Q: How can a small protein grip a helical surface where greasy side chains lie among lysines and arginines?

A: It has to cover the nonpolar patches without stranding charged groups away from water or a partner. Here the target is an antitoxin Xre-like helix-turn-helix domain-containing protein from Alteromonadaceae, possibly just one domain, and the binder is a nanobody. All structures and binding effects come from a model, with no experiment behind them.

Q: The target sequence is: MTRHDRTVEQPEQFDTAQVAKTSLKVFFNICDKWGLNTDEALRLMGEPSRDTFTKWKQGGATKLTQDQLARVSITLGVYKALRLLFPTTEQAHGWINKPSTHFGGKPAREYFCIGNLTNMLDLRKYLDSVIHSN

The starting nanobody is: QVQLQESGGGLVQAGGSLRLSCAASAALFSAFLSGWYRQAPGKERAAAAAAVDDDYTFAADSVKGRFTISRDNAKNTVYLQMNSLKPEDTAVYYCAALGLGYGVYFYWGQGTQVTVSS

How do they meet?

A: Numbering runs sequentially along each chain, not by an antibody scheme. The binder's CDR1 loop lies near target Leu76 and Lys80, CDR2 spans target Val26, Lys33, Tyr79 and Arg83, and CDR3 reaches target Val19, Leu69 and Ser73. Each candidate carries one binder mutation and is compared with the parent, the best design so far.

Q: In CDR2, Tyr56 rests against target Lys33. What does Y56V do?

A: Predicted binding is stronger, and this candidate becomes the parent. The pose shifts, Val56 meets target Asn29, Ile30 and Tyr79, and binder Asp55 gains a salt bridge to target Lys33. The compact side chain probably lets the loop settle closer.

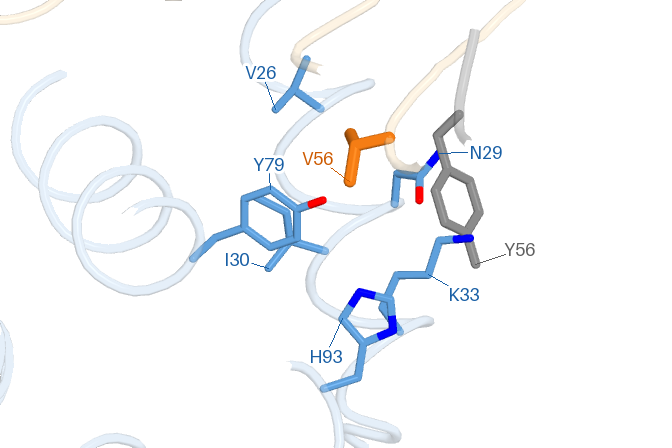
Y56V near target Asn29, Ile30, Lys33 and Tyr79, with the old side chain gray, the new one orange and target residues blue. Only one of the repeated predictions is pictured each time, with dashes for its possible hydrogen bonds; the text counts only contacts that most of the models share.

Q: Nearby, binder Asp54 forms a salt bridge with target Arg83. What about D54Y?

A: Predicted affinity falls, so the parent stays. Tyr54 finds no lasting partner, the binder moves, and its Asp55 loses a hydrogen bond to target His93. The ring apparently offers nothing to replace the charge pair.

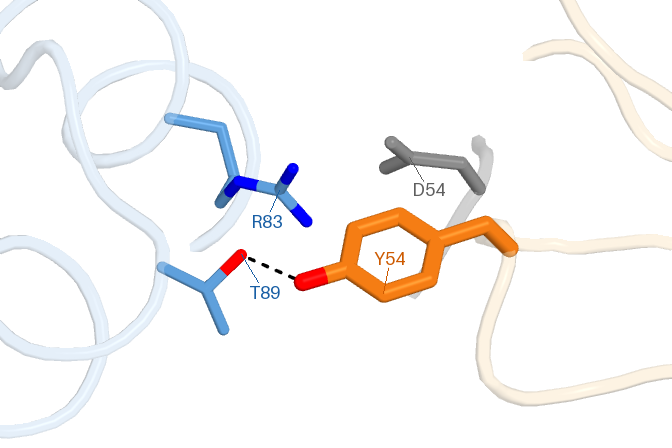
D54Y with target Arg83 and Thr89.

Q: Binder Asp53 also pairs with target Arg83, while touching and hydrogen bonding to target Tyr79. How does D53R fare?

A: It is predicted to be severely damaging. No reliable pose emerges, so new contacts cannot be described. Repulsion from target Arg83 and Lys80 is a plausible cause, alongside the loss of the aspartate's bonds.

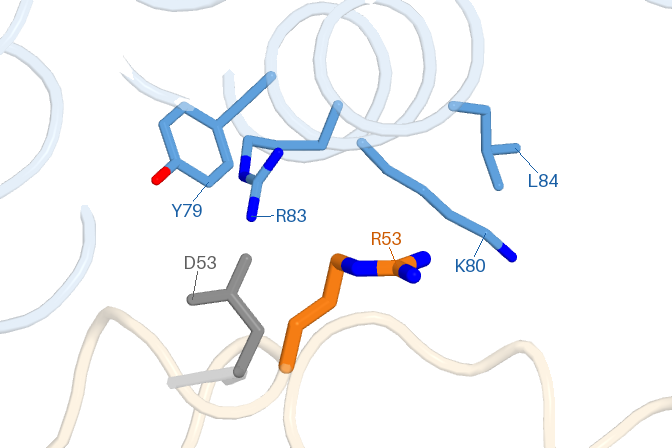
D53R with target Tyr79, Lys80 and Arg83.

Q: In CDR3, Leu98 only grazes target Val19 and Ser23. What happens with L98Y?

A: The mutation is predicted to be tolerated, with no real gain, and is not kept. Tyr98 leans on target Val19, so there seems to be room for a ring but little reward.

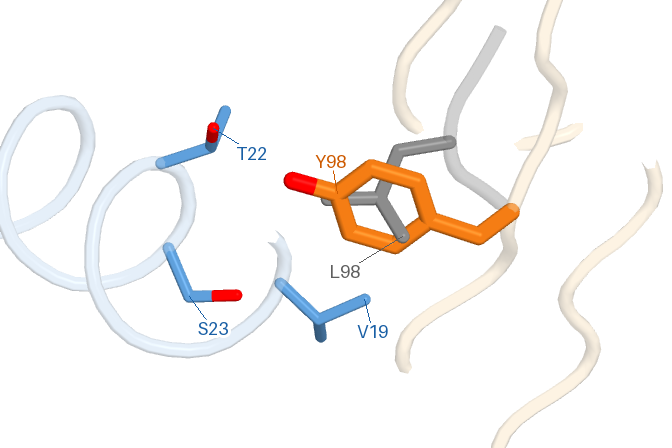
L98Y with target Val19, Thr22 and Ser23.

Q: Ser34 in CDR1 makes no consistent contact with the target. And S34V?

A: Predicted affinity rises, giving a new parent. Val34 also stays clear of the target, but binder Asp55 gains a hydrogen bond to target Tyr79 and a salt bridge to target Arg83. The effect is presumably indirect, perhaps through firmer support of the loops.

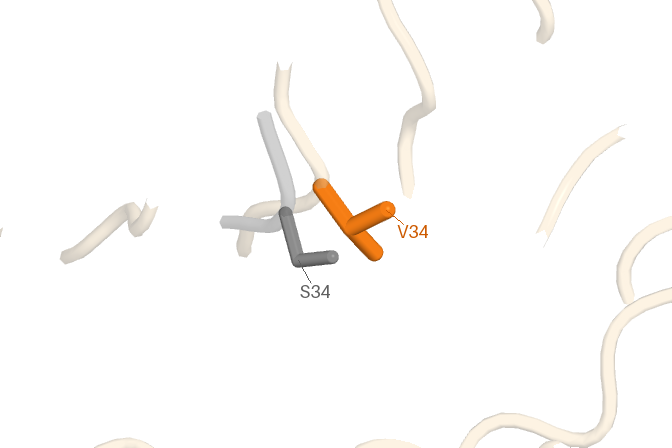
S34V, with no target residue close enough to be drawn.

Q: Binder Asp54 still pairs with target Arg83. What does D54T give?

A: The calculation disfavors it. Thr54 hardly reaches the arginine, and binder Asp55 loses its hydrogen bond to target Tyr79; new CDR1 contacts do not compensate. Since both a large and a small neutral residue fall short, the charge is probably what matters.

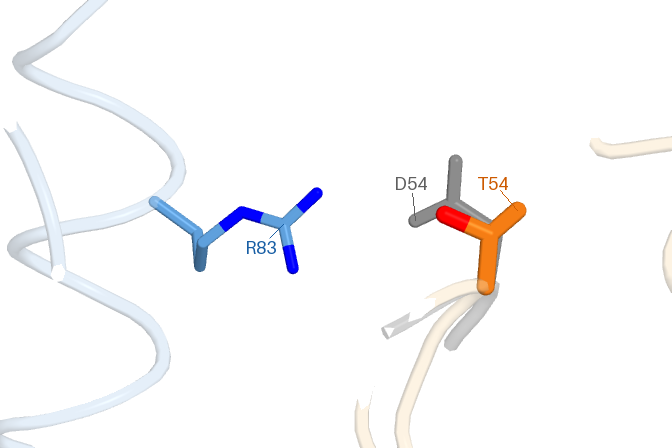
D54T with target Arg83.

Q: Gly101 in CDR3 has no stable target contact in this parent. How about G101R?

A: Predicted binding is essentially unchanged, and glycine stays. Although the pose shifts, Arg101 finds no steady partner and may simply face water.

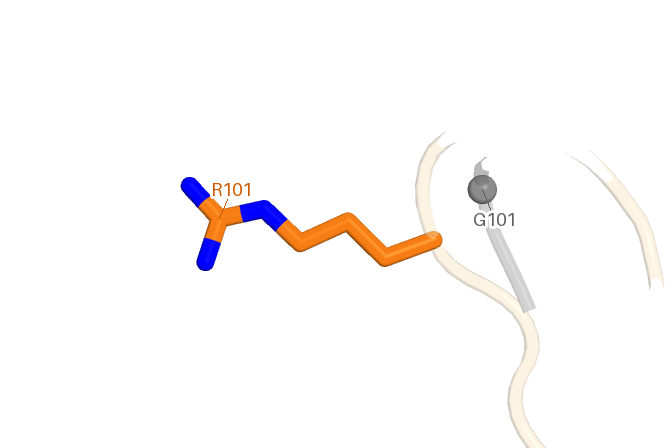
G101R, with no target residue within drawing range.

Q: Binder Thr57 hydrogen bonds to target Asn29 through its backbone. What comes of T57Q?

A: It is predicted to be tolerated, without displacing the parent. Gln57 makes the same bond, as might be expected of a contact that does not use the side chain.

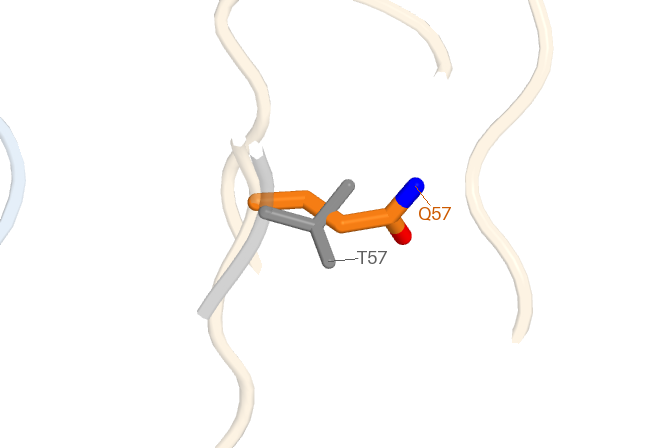
T57Q, shown without target residues because none is close enough.

Q: Back at binder Asp53, which engages target Tyr79 and Arg83, what does D53Q do?

A: Predicted affinity decreases. In a shifted pose, Gln53 lies against target Lys80, while binder Asp54 and Asp55 lose their salt bridges to target Arg83 and Lys33, respectively. Removing the charge hurts less than reversing it, which suggests that this acid anchors the loop.

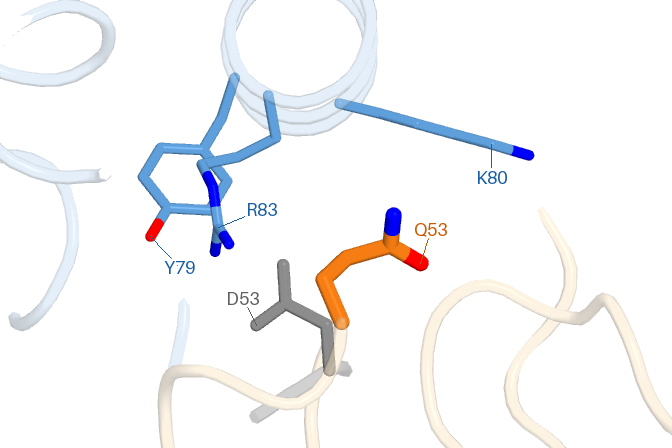
D53Q with target Tyr79, Lys80 and Arg83.

Q: Binder Asp55 bridges to target Lys33 and Arg83, hydrogen bonds to target Tyr79 and His93, and touches target Thr89. What about D55E?

A: Predicted affinity holds level, so aspartate remains. The pose adjusts, and Glu55 keeps the Lys33 salt bridge and rests on Arg83 and Thr89, without the other side-chain bonds. Retaining an acid beside Lys33 may be enough.

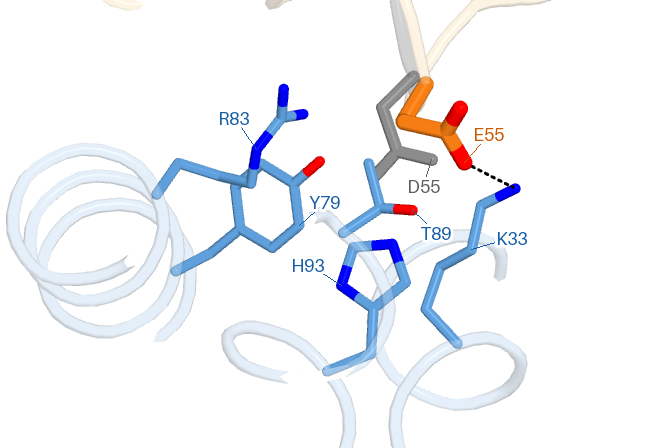
D55E with target Lys33, Tyr79, Arg83, Thr89 and His93.

Q: Binder Val52 sits against target Val26 and Leu76. How does V52S turn out?

A: Predicted binding is much weaker. Ser52 holds no steady contact, the binder shifts, and its Asp53 and Asp55 lose interactions with target Tyr79 and Lys33, respectively. The valine likely fills a greasy patch and thereby positions the neighboring acids.

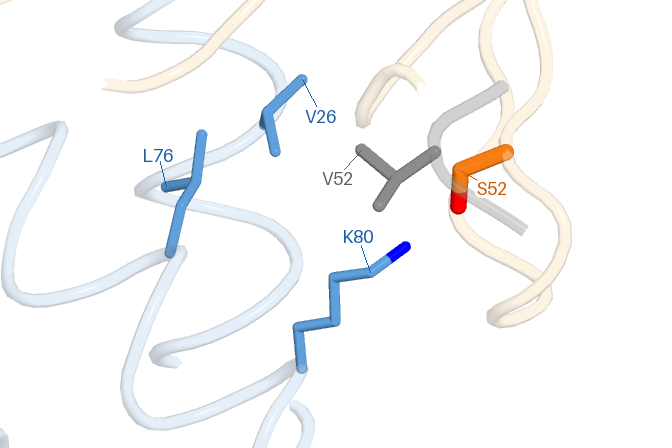
V52S with target Val26, Leu76 and Lys80.

Q: In CDR3, Phe106 touches target Val19. What is the effect of F106S?

A: It is predicted to be tolerated, and the parent stands. Ser106 lies against target Phe14, while binder Val104 picks up target Val19, which may explain why the ring is dispensable.

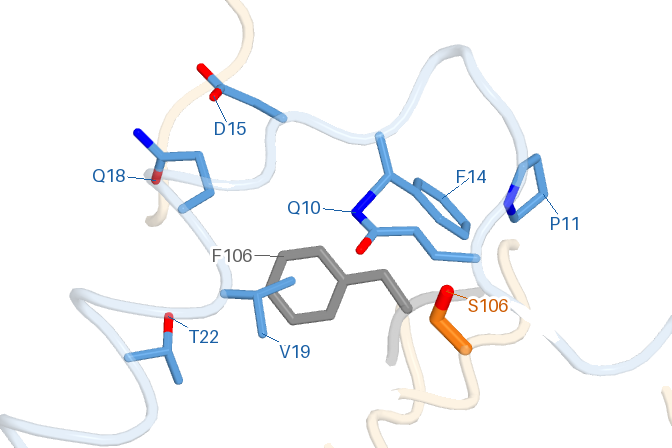
F106S with target Phe14, Gln18 and Val19.

Q: Binder Leu100 rests on target Ser73. And L100M?

A: The calculation shows no clear preference, so leucine stays. With a change of pose, Met100 reaches target Val72 and Leu76, apparently trading one modest contact for a comparable fit.

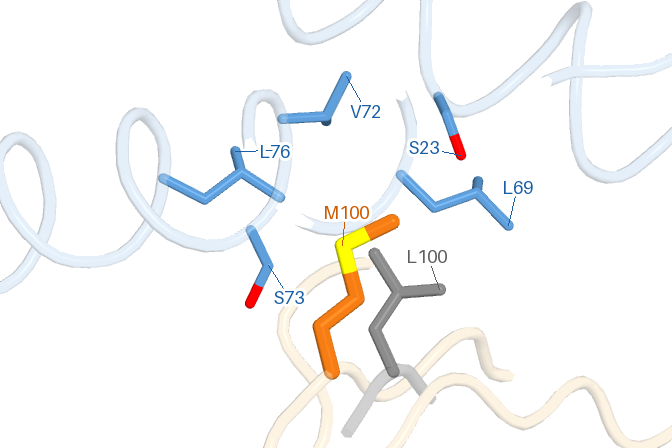
L100M with target Val72, Ser73 and Leu76.

Q: In CDR1, Phe32 lies on target Leu76. What does F32D bring?

A: Predicted affinity increases greatly, and this candidate becomes the parent. Asp32 still touches Leu76, but adds a hydrogen bond to target Ser73 and a salt bridge to target Arg124. Binder Asp53 loses its hydrogen bond to target Tyr79. The likely lesson is that a spot beside a leucine can still want a charge when polar partners are within reach.

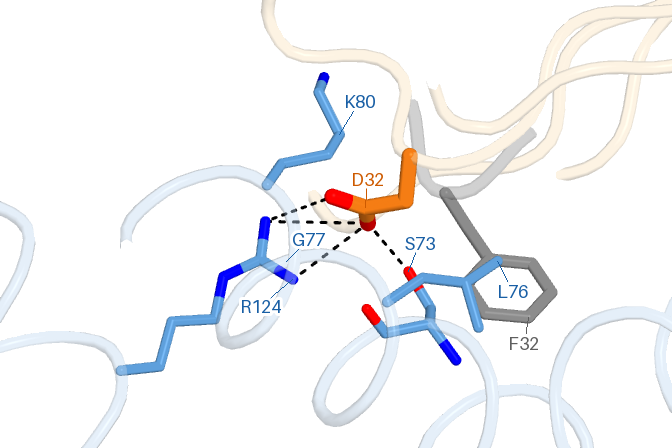
F32D with target Ser73, Leu76 and Arg124, the old binder laid onto the new pose.

Q: Binder Phe106 remains against target Val19. What about F106L?

A: It is predicted to be advantageous and is kept. Leu106 holds the Val19 contact, while binder Tyr37, Ala50 and Phe58 gain packing against target Thr22. Leucine may allow closer seating than the ring while retaining greasy contact that serine lacks, though serine was tried on an earlier parent.

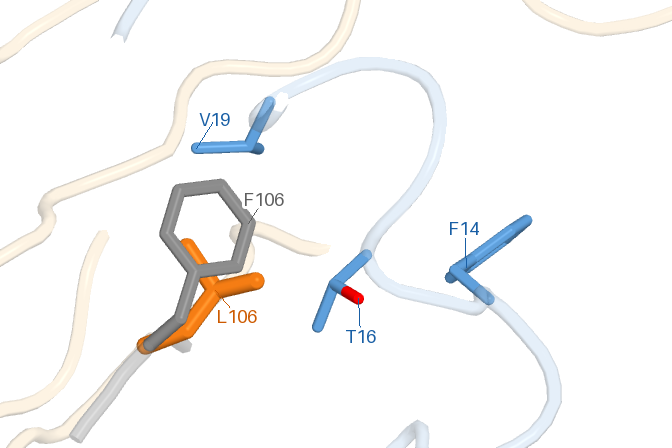
F106L with target Phe14, Thr16 and Val19.

Q: Which design comes out best?

A: The one with F32D+S34V+Y56V+F106L. Its interface is modelled with confidence, and its predicted binding is far stronger than that of the start.

Its sequence is: QVQLQESGGGLVQAGGSLRLSCAASAALFSADLVGWYRQAPGKERAAAAAAVDDDVTFAADSVKGRFTISRDNAKNTVYLQMNSLKPEDTAVYYCAALGLGYGVYLYWGQGTQVTVSS

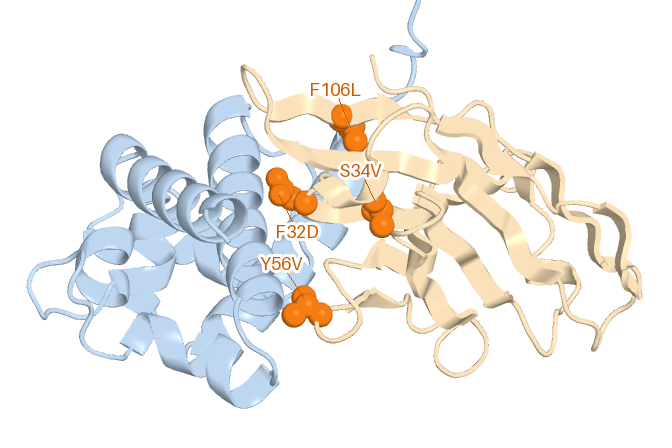
The final complex, with the target pale blue, the binder pale orange and side chains that differ from the start as orange spheres.

Q: What does this target want from a binder?

A: The predictions favor acids around a compact nonpolar center. Binder position 32 suits aspartate, facing target Ser73 and Arg124. Binder positions 53 and 54 want aspartates toward target Arg83, and 55 takes either acid near target Lys33. Valines at binder 52 and 56 cover the patch around target Val26 and Tyr79, leucine at 106 suits target Val19, and valine at 34 seems to help indirectly. Binder positions 57, 98, 100 and 101 are indifferent to the substitutions tried.

The predictions argue against neutralizing binder 53 or 54, and especially against a positive charge at 53 or a small polar residue at 52. They also prefer smaller side chains to the original aromatic rings at binder 32, 56 and 106.